# A minibinder for a nucleoside diphosphate kinase regulator

The target is the nucleoside diphosphate kinase regulator from Gammaproteobacteria.

Target sequence: MSIPPHIRMSATDLARIETLLETLTPQQCPGLETLEAELARAEILPLAQMPDNVVRMHSRVRFRLLPGDSEFCLTLVYPHEVQGQQERISILAPVGSALLGLTVGDRIDWPGPGGKPLRVELIDVSHAAL

Starting binder: SRLRELFERLFRLMYRDVFMDPFWVAELQRFKNQLLEGEGPFDREELLEFLDDLADYVERWNGEDEEYLREFRRTVEEIRREVQ

In silico complex, binder last:
Amino acid sequence: MSIPPHIRMSATDLARIETLLETLTPQQCPGLETLEAELARAEILPLAQMPDNVVRMHSRVRFRLLPGDSEFCLTLVYPHEVQGQQERISILAPVGSALLGLTVGDRIDWPGPGGKPLRVELIDVSHAAL
Amino acid sequence: SRLRELFERLFRLMYRDVFMDPFWVAELQRFKNQLLEGEGPFDREELLEFLDDLADYVERWNGEDEEYLREFRRTVEEIRREVQ
């Protein structure tokens, strides 16, 4: 059994995400309970103390799938900020919620298309403005 | 072409979906490239199976958005008809 990675989150991001989740029902967001559980276990830090190598809201995140060499570079955003942009991923998307609070080098198990086991590895994080 | 327009419509629907993991988009792009741009071998049955899996994912995550689901299903079915 794998132990989920330690996650860290800014108090600012936590407050905004909790406000977002208050507007949703489980029918509108099937992953709601899972995301709430992740927030509940996160180590909460003031924004000024957040490490540069931890995924935050609006981070540009590079990650890869294992096995193989597929890489993605996307910006983690709130749902209203997706706006059809190809390089943005919503916090409500399953992989988006799983990346939040991870540290560079972390790996997580992921169900691929058709249920094939994959692993997501966090390669890099940067904090560019949108 | 009709099929190219259908793929583009499906991509637009996928990019609007706030629950869409990027892995689905990447796979659809691979099929489009194989079929329409000749970039590697194309397997019709693999595409059809992928579209079933994608539709199941979208229905699971967007179950209350009936208008979106209707547009999504229609587009997938049109692609199925075009590739058979």

All structures and binding effects here are computed and would need confirming by experiment.

## Helix 2 and the loop leading into it

Q: True or false: a binder with arginine in place of Tyr15, tryptophan in place of Phe23, leucine in place of Ala55 and tyrosine in place of Trp61 binds more weakly than the starting design, our baseline.

A: True, predicted binding weakens. Phe23 lies against target Phe63, Leu65, Phe72, Val95 and Trp110, whereas tryptophan reaches only Leu65, perhaps fitting this hydrophobic patch poorly. Arg15 keeps target Gly84 and Gln86, Tyr61 trades target Gly31 and Pro94 for Cys29, and position 55 stays off the interface. No substitution can be blamed alone.

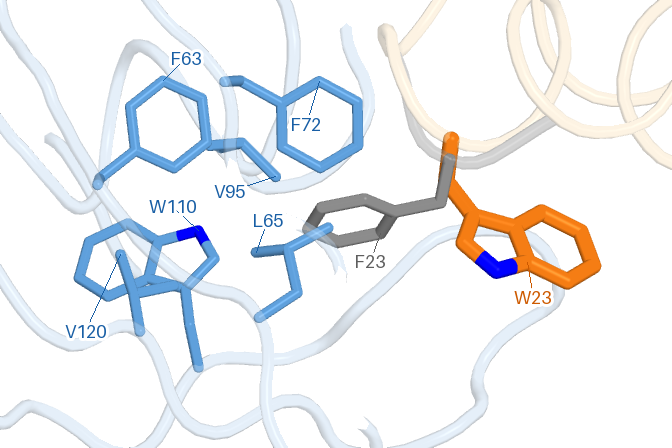
Tryptophan (orange) in place of Phe23 (gray), with target residues in blue, including Phe63, Leu65 and Phe72. Dashes in these pictures mark polar contacts in a single prediction; the description keeps to bonds found in a majority of the models.

Q: What is the expected outcome of lysine in place of Pro22?

A: Binding is likely far weaker than the baseline's, and no reliable complex emerges. Pro22, at the start of helix 2, nestles against target Phe72, Leu74, Ile89 and Val95. Burying a charge among these oily side chains is probably costly.

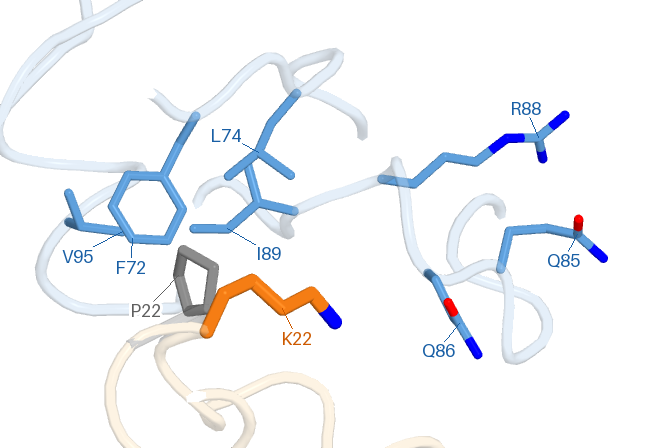
Lysine in place of Pro22, with target Phe72, Leu74, Ile89 and Val95.

Q: Do methionine in place of Phe19 and phenylalanine in place of Pro22 make the binder stick better?

A: No, predicted binding is much worse, with no convincing placement. Both newcomers are hydrophobic, so shape may matter: methionine lacks the ring that meets target Cys29, Pro30 and Leu92, and phenylalanine may overfill proline's pocket.

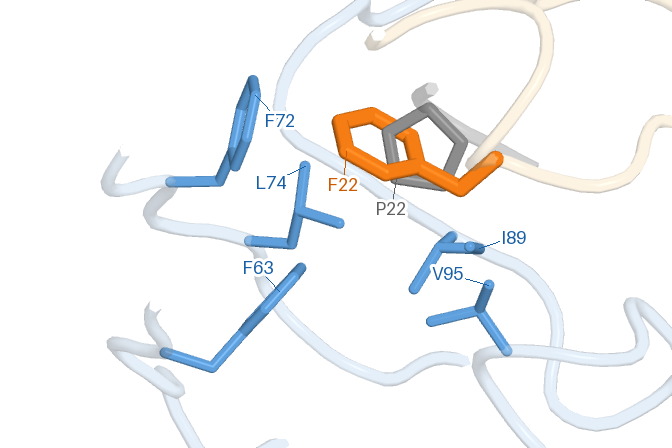
Phenylalanine in place of Pro22, with target Phe63, Phe72, Leu74 and Ile89.

Q: Should we expect tryptophan in place of Phe19 and serine in place of Glu64 to leave binding intact, or change it?

A: Expect a large change for the worse, leaving the binder's position uncertain. Loop residue Glu64 only grazes target Gln27 and Gln28, so suspicion falls more on the bulkier ring beside target Leu92, though neither is tested separately.

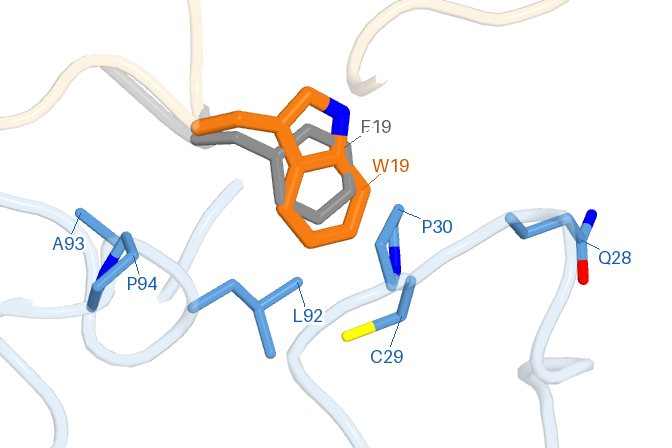
Tryptophan in place of Phe19, with target Cys29, Pro30 and Leu92.

Q: True or false: alanine in place of Pro22 weakens binding.

A: True, greatly so in the prediction, which finds no dependable complex. Alanine adds neither charge nor bulk. Since lysine fares badly too, proline itself probably matters, both fitting against target Phe72 and Ile89 and restraining the backbone where the helix begins.

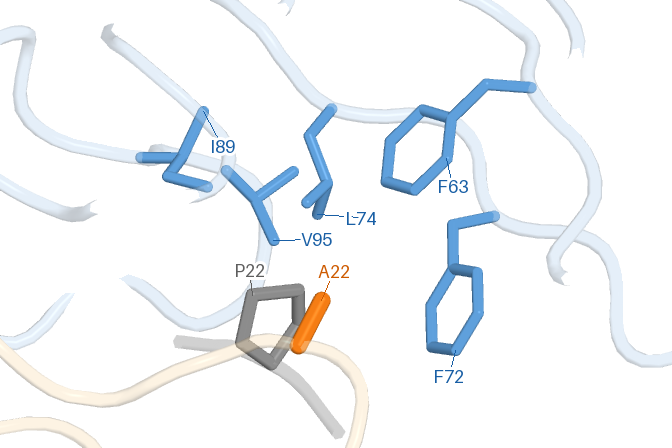
Alanine in place of Pro22, with target Phe72, Leu74 and Ile89.

## Helix 3 and the central loop

Q: How is a mutant with lysine in place of Met20 and phenylalanine in place of Trp61 expected to compare with the baseline?

A: It likely binds far worse, and cannot be placed reliably. Trp61 on helix 3 covers target Pro30, Gly31 and Pro94, while Met20 in the loop just brushes target Ala93. Either the smaller ring or the new charge could be responsible.

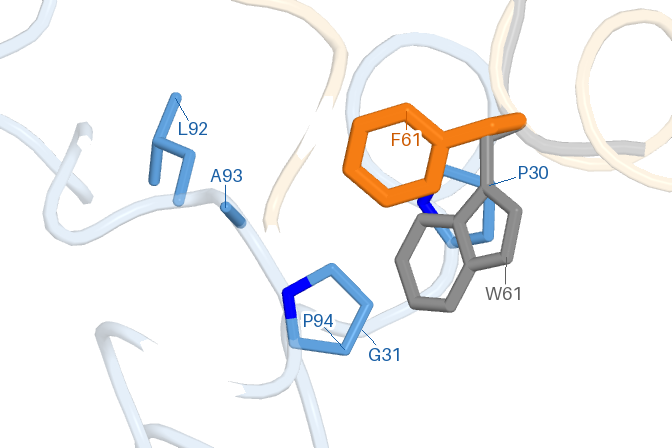
Phenylalanine in place of Trp61, laid onto the earlier design's pose, with target Pro30, Gly31 and Pro94.

Q: Would proline in place of Val18 and asparagine in place of Trp61 improve binding?

A: No, predicted binding falls sharply, without a credible complex. Val18 touches target Pro79, and its backbone hydrogen-bonds to target Ser90 and Ala93. Proline has no amide hydrogen to donate and may disturb that arrangement, while asparagine gives up the aromatic surface at 61.

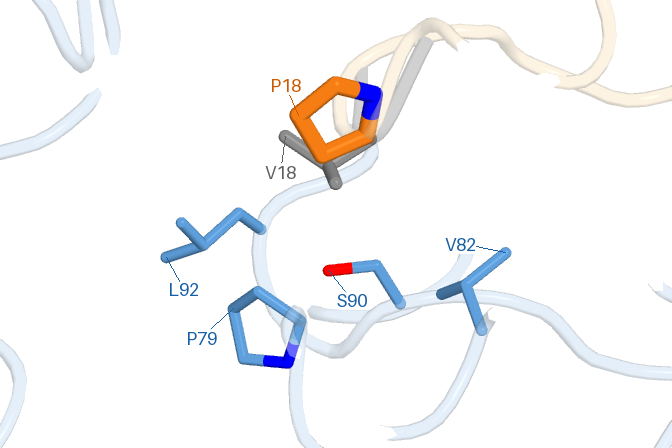
Proline in place of Val18, with target Pro79, Val82 and Ser90.

Q: Will glutamate in place of Arg60 preserve binding or alter it?

A: It alters predicted binding for the better, and this mutant becomes the baseline. Both side chains only skim target Pro30, so direct contacts do not explain the gain. Reversing the charge might help the overall electrostatics or helix 3 itself.

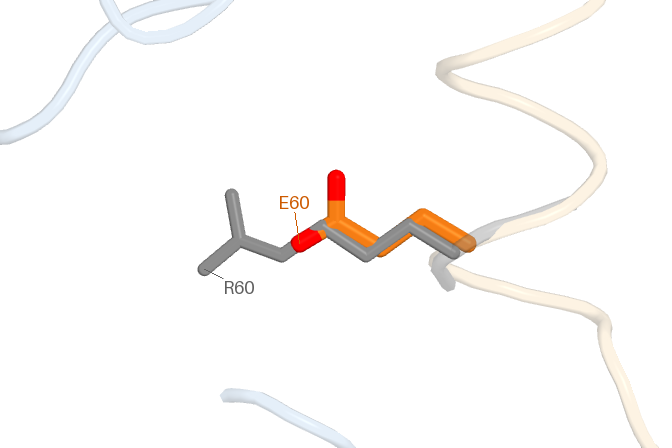
Glutamate in place of Arg60, with no target residue close enough to draw.

Q: True or false: glutamine in place of Phe19 and glutamate in place of Trp24 make a weaker binder.

A: True, a far weaker one by prediction, with no trustworthy placement. In this baseline Phe19 rests on target Cys29 and Leu92, and Trp24 of helix 2 on target Pro113. Polar replacements plausibly cover these nonpolar surfaces poorly.

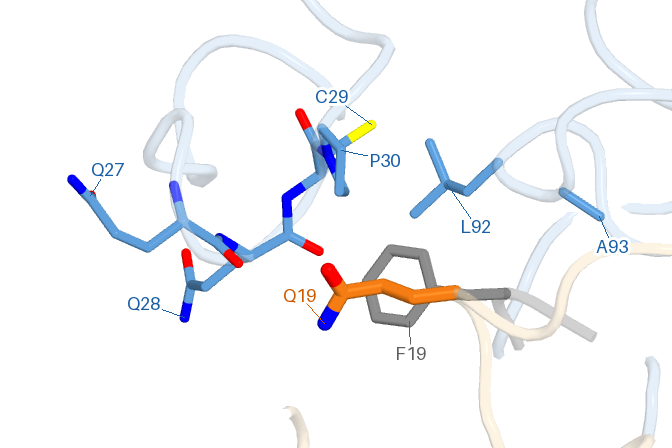
Glutamine in place of Phe19, with target Cys29, Pro30 and Leu92.

Q: What do you expect from glutamine in place of Tyr15, leucine in place of Val18, tyrosine in place of Phe19 and phenylalanine in place of Glu64?

A: Binding is likely impaired. Leu18 keeps target Val82 but loses Pro79 and both backbone hydrogen bonds. Gln15 loses target Gly84, and Phe64 only grazes target Gln27 and Gln28. Tyr19 exchanges target Cys29 for a hydrogen bond to the Gln28 backbone, apparently too little compensation.

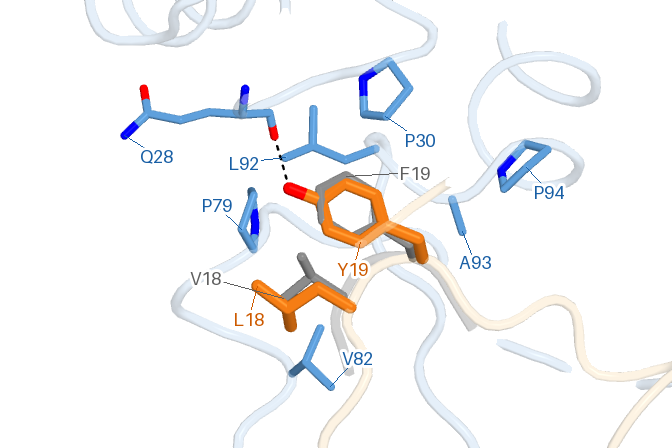
Tyrosine in place of Phe19 and leucine in place of Val18, with target Gln28, Pro79, Val82 and Leu92.

## Side chains around the target's prolines

Q: Does the binder hold on better with methionine in place of both Phe11 and Phe23, tyrosine in place of Trp61 and valine in place of Thr75?

A: Yes, predicted binding improves, and all four carry into the baseline. Phe23 by now touches only target Pro113; flexible methionine adds Leu65. Tyr61 keeps target Pro30 and Pro94, and binder Tyr57 joins it on Pro94. Aromatic rings stack well on proline, but the credit cannot be divided, even with positions 11 and 75 making no steady contact.

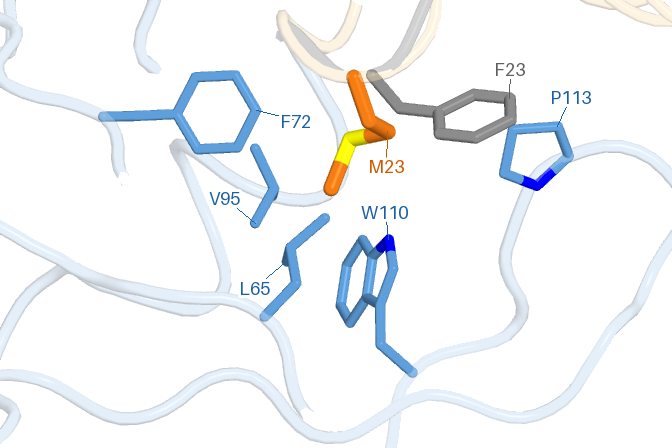
Methionine in place of Phe23, with target Leu65, Phe72 and Pro113.

Q: Should binding stay the same with glutamine in place of Met20, aspartate in place of Glu60, tryptophan in place of Tyr61 and glutamine in place of Glu64?

A: No, expect it to be far worse, with no dependable complex. Tryptophan at 61 already fits target Pro30 and Pro94 in the starting design. That hints at the other substitutions, or their combination, although those positions have only modest contacts, with target Ala93, Pro30 and Gln27.

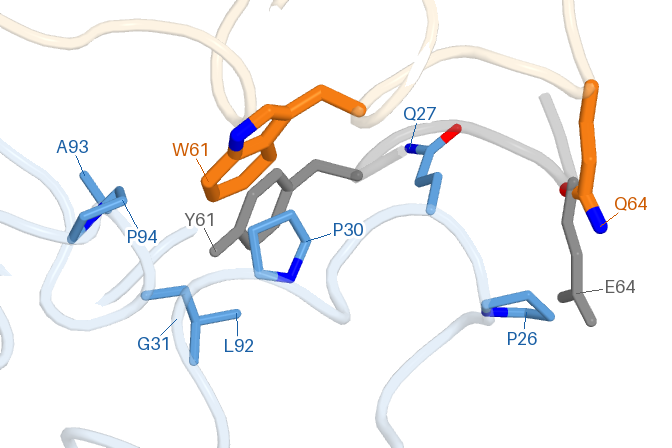
Tryptophan in place of Tyr61 and glutamine in place of Glu64, with target Gln27, Pro30 and Pro94.

Q: True or false: valine in place of Met20 and histidine in place of Tyr57 weaken binding.

A: True, the predicted loss is large. Yet Val20 still brushes target Ala93, and His57 still meets target Pro94. Elsewhere, binder Pro22 loses target Val95 and binder Tyr61 loses Pro94, while other contacts form. These shifts do not clearly explain so large a drop.

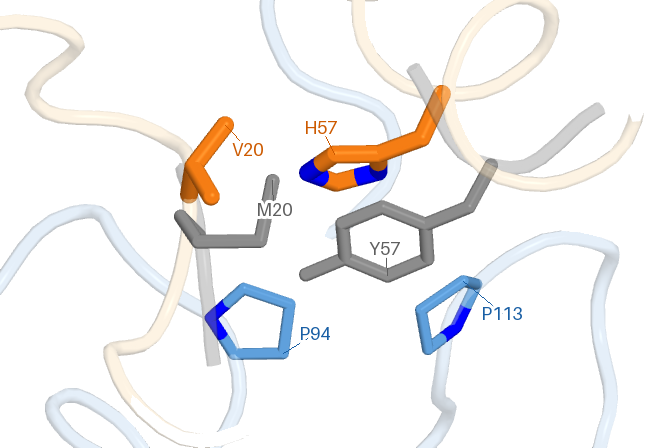
Histidine in place of Tyr57 and valine in place of Met20, with target Pro94 and Pro113.

## The edges and center of the interface

Q: What is the outlook for phenylalanine in place of Tyr15, lysine in place of Met20, valine in place of Ala26 and glycine in place of Glu60?

A: Binding is likely much impaired, and no reliable placement is found. Position 15 loses its hydroxyl near target Gly84 and Gln86, valine may crowd target Phe72, and glycine may loosen helix 3. Met20 is again replaced, but never alone, so its role remains uncertain.

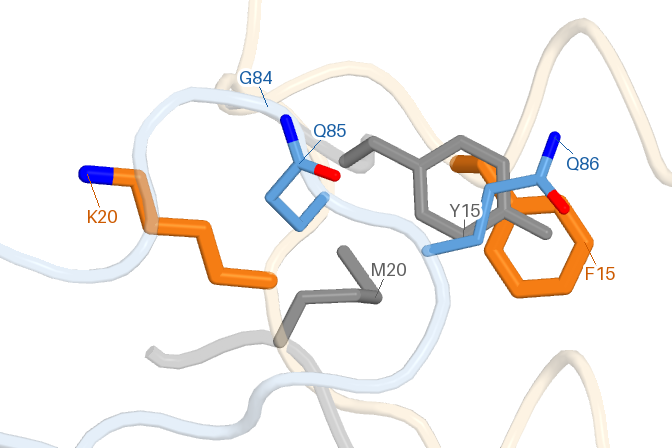
Phenylalanine in place of Tyr15 and lysine in place of Met20, with target Gly84, Gln85 and Gln86.

Q: Does glutamate in place of Ala55 tighten binding?

A: No, predicted binding stays roughly where it was, and the baseline keeps alanine. Neither residue at this helix 3 position steadily touches the target, which probably explains why the charge is tolerated.

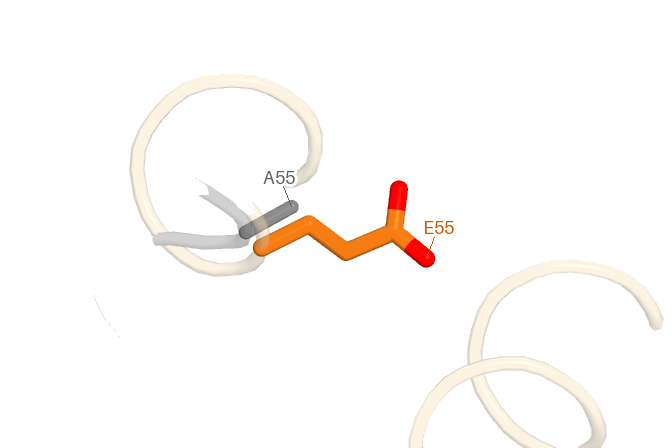
Glutamate in place of Ala55, with no target residue close enough to draw.

Q: Should we expect leucine in place of Phe19 and tyrosine in place of Met23 to affect binding?

A: Yes, expect it to become much worse. The binder shifts: Leu19 trades target Cys29 for Gln28 and Pro30, and Tyr23 trades target Leu65 for Lys116 and Leu118. Binder Val18 loses its backbone hydrogen bonds to target Ser90 and Ala93, a loss the new packing seemingly cannot offset.

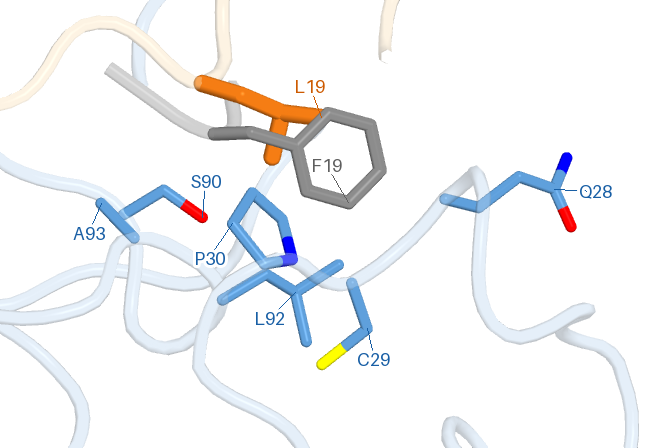
Leucine in place of Phe19, with target Gln28, Cys29, Pro30 and Leu92.

Q: True or false: asparagine in place of Asp17 and glutamine in place of Met23 make a weaker binder.

A: False, it is predicted to be stronger, and both enter the baseline. Gln23 keeps target Leu65 but releases Pro113, as does binder Trp24, while binder Tyr57 and Glu60 take up that proline. Binder Pro22 exchanges target Val95 for Phe63. This repacking may help, as may removing a charge from loop position 17, which has no steady target contact.

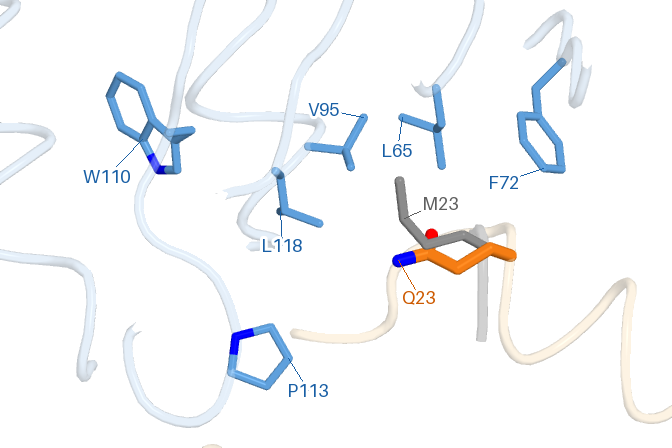
Glutamine in place of Met23, with target Leu65, Phe72 and Pro113.

Q: What outcome do you expect for threonine in place of Tyr15 and leucine in place of Asp21?

A: Binding is likely far weaker, with no convincing complex. Asp21 sits against target Pro94 and Val95 and hydrogen-bonds to the Val95 backbone, which leucine's side chain cannot do. Threonine may also be too short to reach target Gly84 and Gln86.

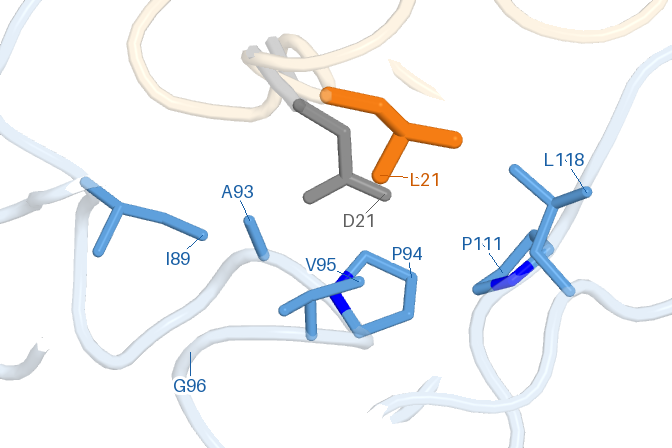
Leucine in place of Asp21, with target Pro94, Val95 and Gly96.

Q: Would phenylalanine in place of Tyr15 and histidine in place of Glu64 help the binder stick?

A: No, predicted binding worsens, and the baseline stands. The binder docks differently, with Phe15 leaving target Gly84 and Gln86 for Phe63, Phe72, Leu74, Val95 and Trp110, while position 64 loses target Gln27 and Gln28. The more hydrophobic ring may favor that patch, competing with binder Pro22.

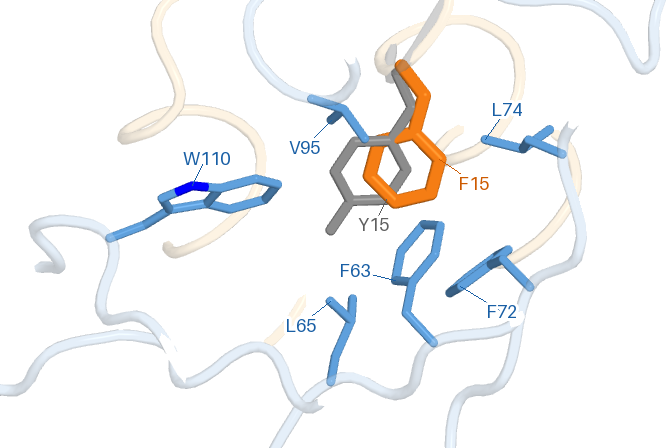
Phenylalanine in place of Tyr15, with the old binder laid onto the new pose, near target Phe63, Phe72 and Trp110.

## What the target asks of a binder

The best design carries Met11, Asn17, Gln23, Glu60, Tyr61 and Val75. It is predicted to bind far better than the starting design, through a confidently modelled interface.

Its sequence: SRLRELFERLMRLMYRNVFMDPQWVAELQRFKNQLLEGEGPFDREELLEFLDDLADYVEEYNGEDEEYLREFRRVVEEIRREVQ

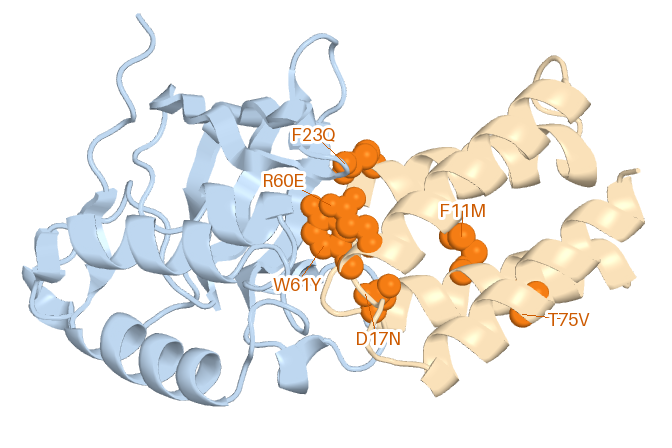
The final complex, with the target pale blue, the binder pale orange and side chains that differ from the start as orange spheres.

The predictions favor a closely fitted loop leading into helix 2. Binder Val18 hydrogen-bonds through its backbone to target Ser90 and Ala93, Phe19 supplies a ring against target Cys29 and Leu92, and Asp21 bonds to the target's Val95 backbone. Pro22, the best-established requirement, sits against target Phe63, Phe72, Leu74 and Ile89, with small Ala26 alongside.

Around this center, they favor flexible glutamine or methionine at 23 beside target Leu65, and tyrosines at 57 and 61 against the target's prolines, though that evidence comes from combined substitutions. Glutamate at 60 helps on its own and, in the best design, hydrogen-bonds to the target's Gly114 backbone. Binder Tyr15 and Glu64 meet target glutamines at the edges.

The predictions argue against replacing Pro22, enlarging position 23 to tryptophan or tyrosine, or disturbing the loop's hydrogen bonds. Every mutant that alters Tyr15, Phe19 or Met20 also fares worse, always alongside other substitutions, so these are best kept as well.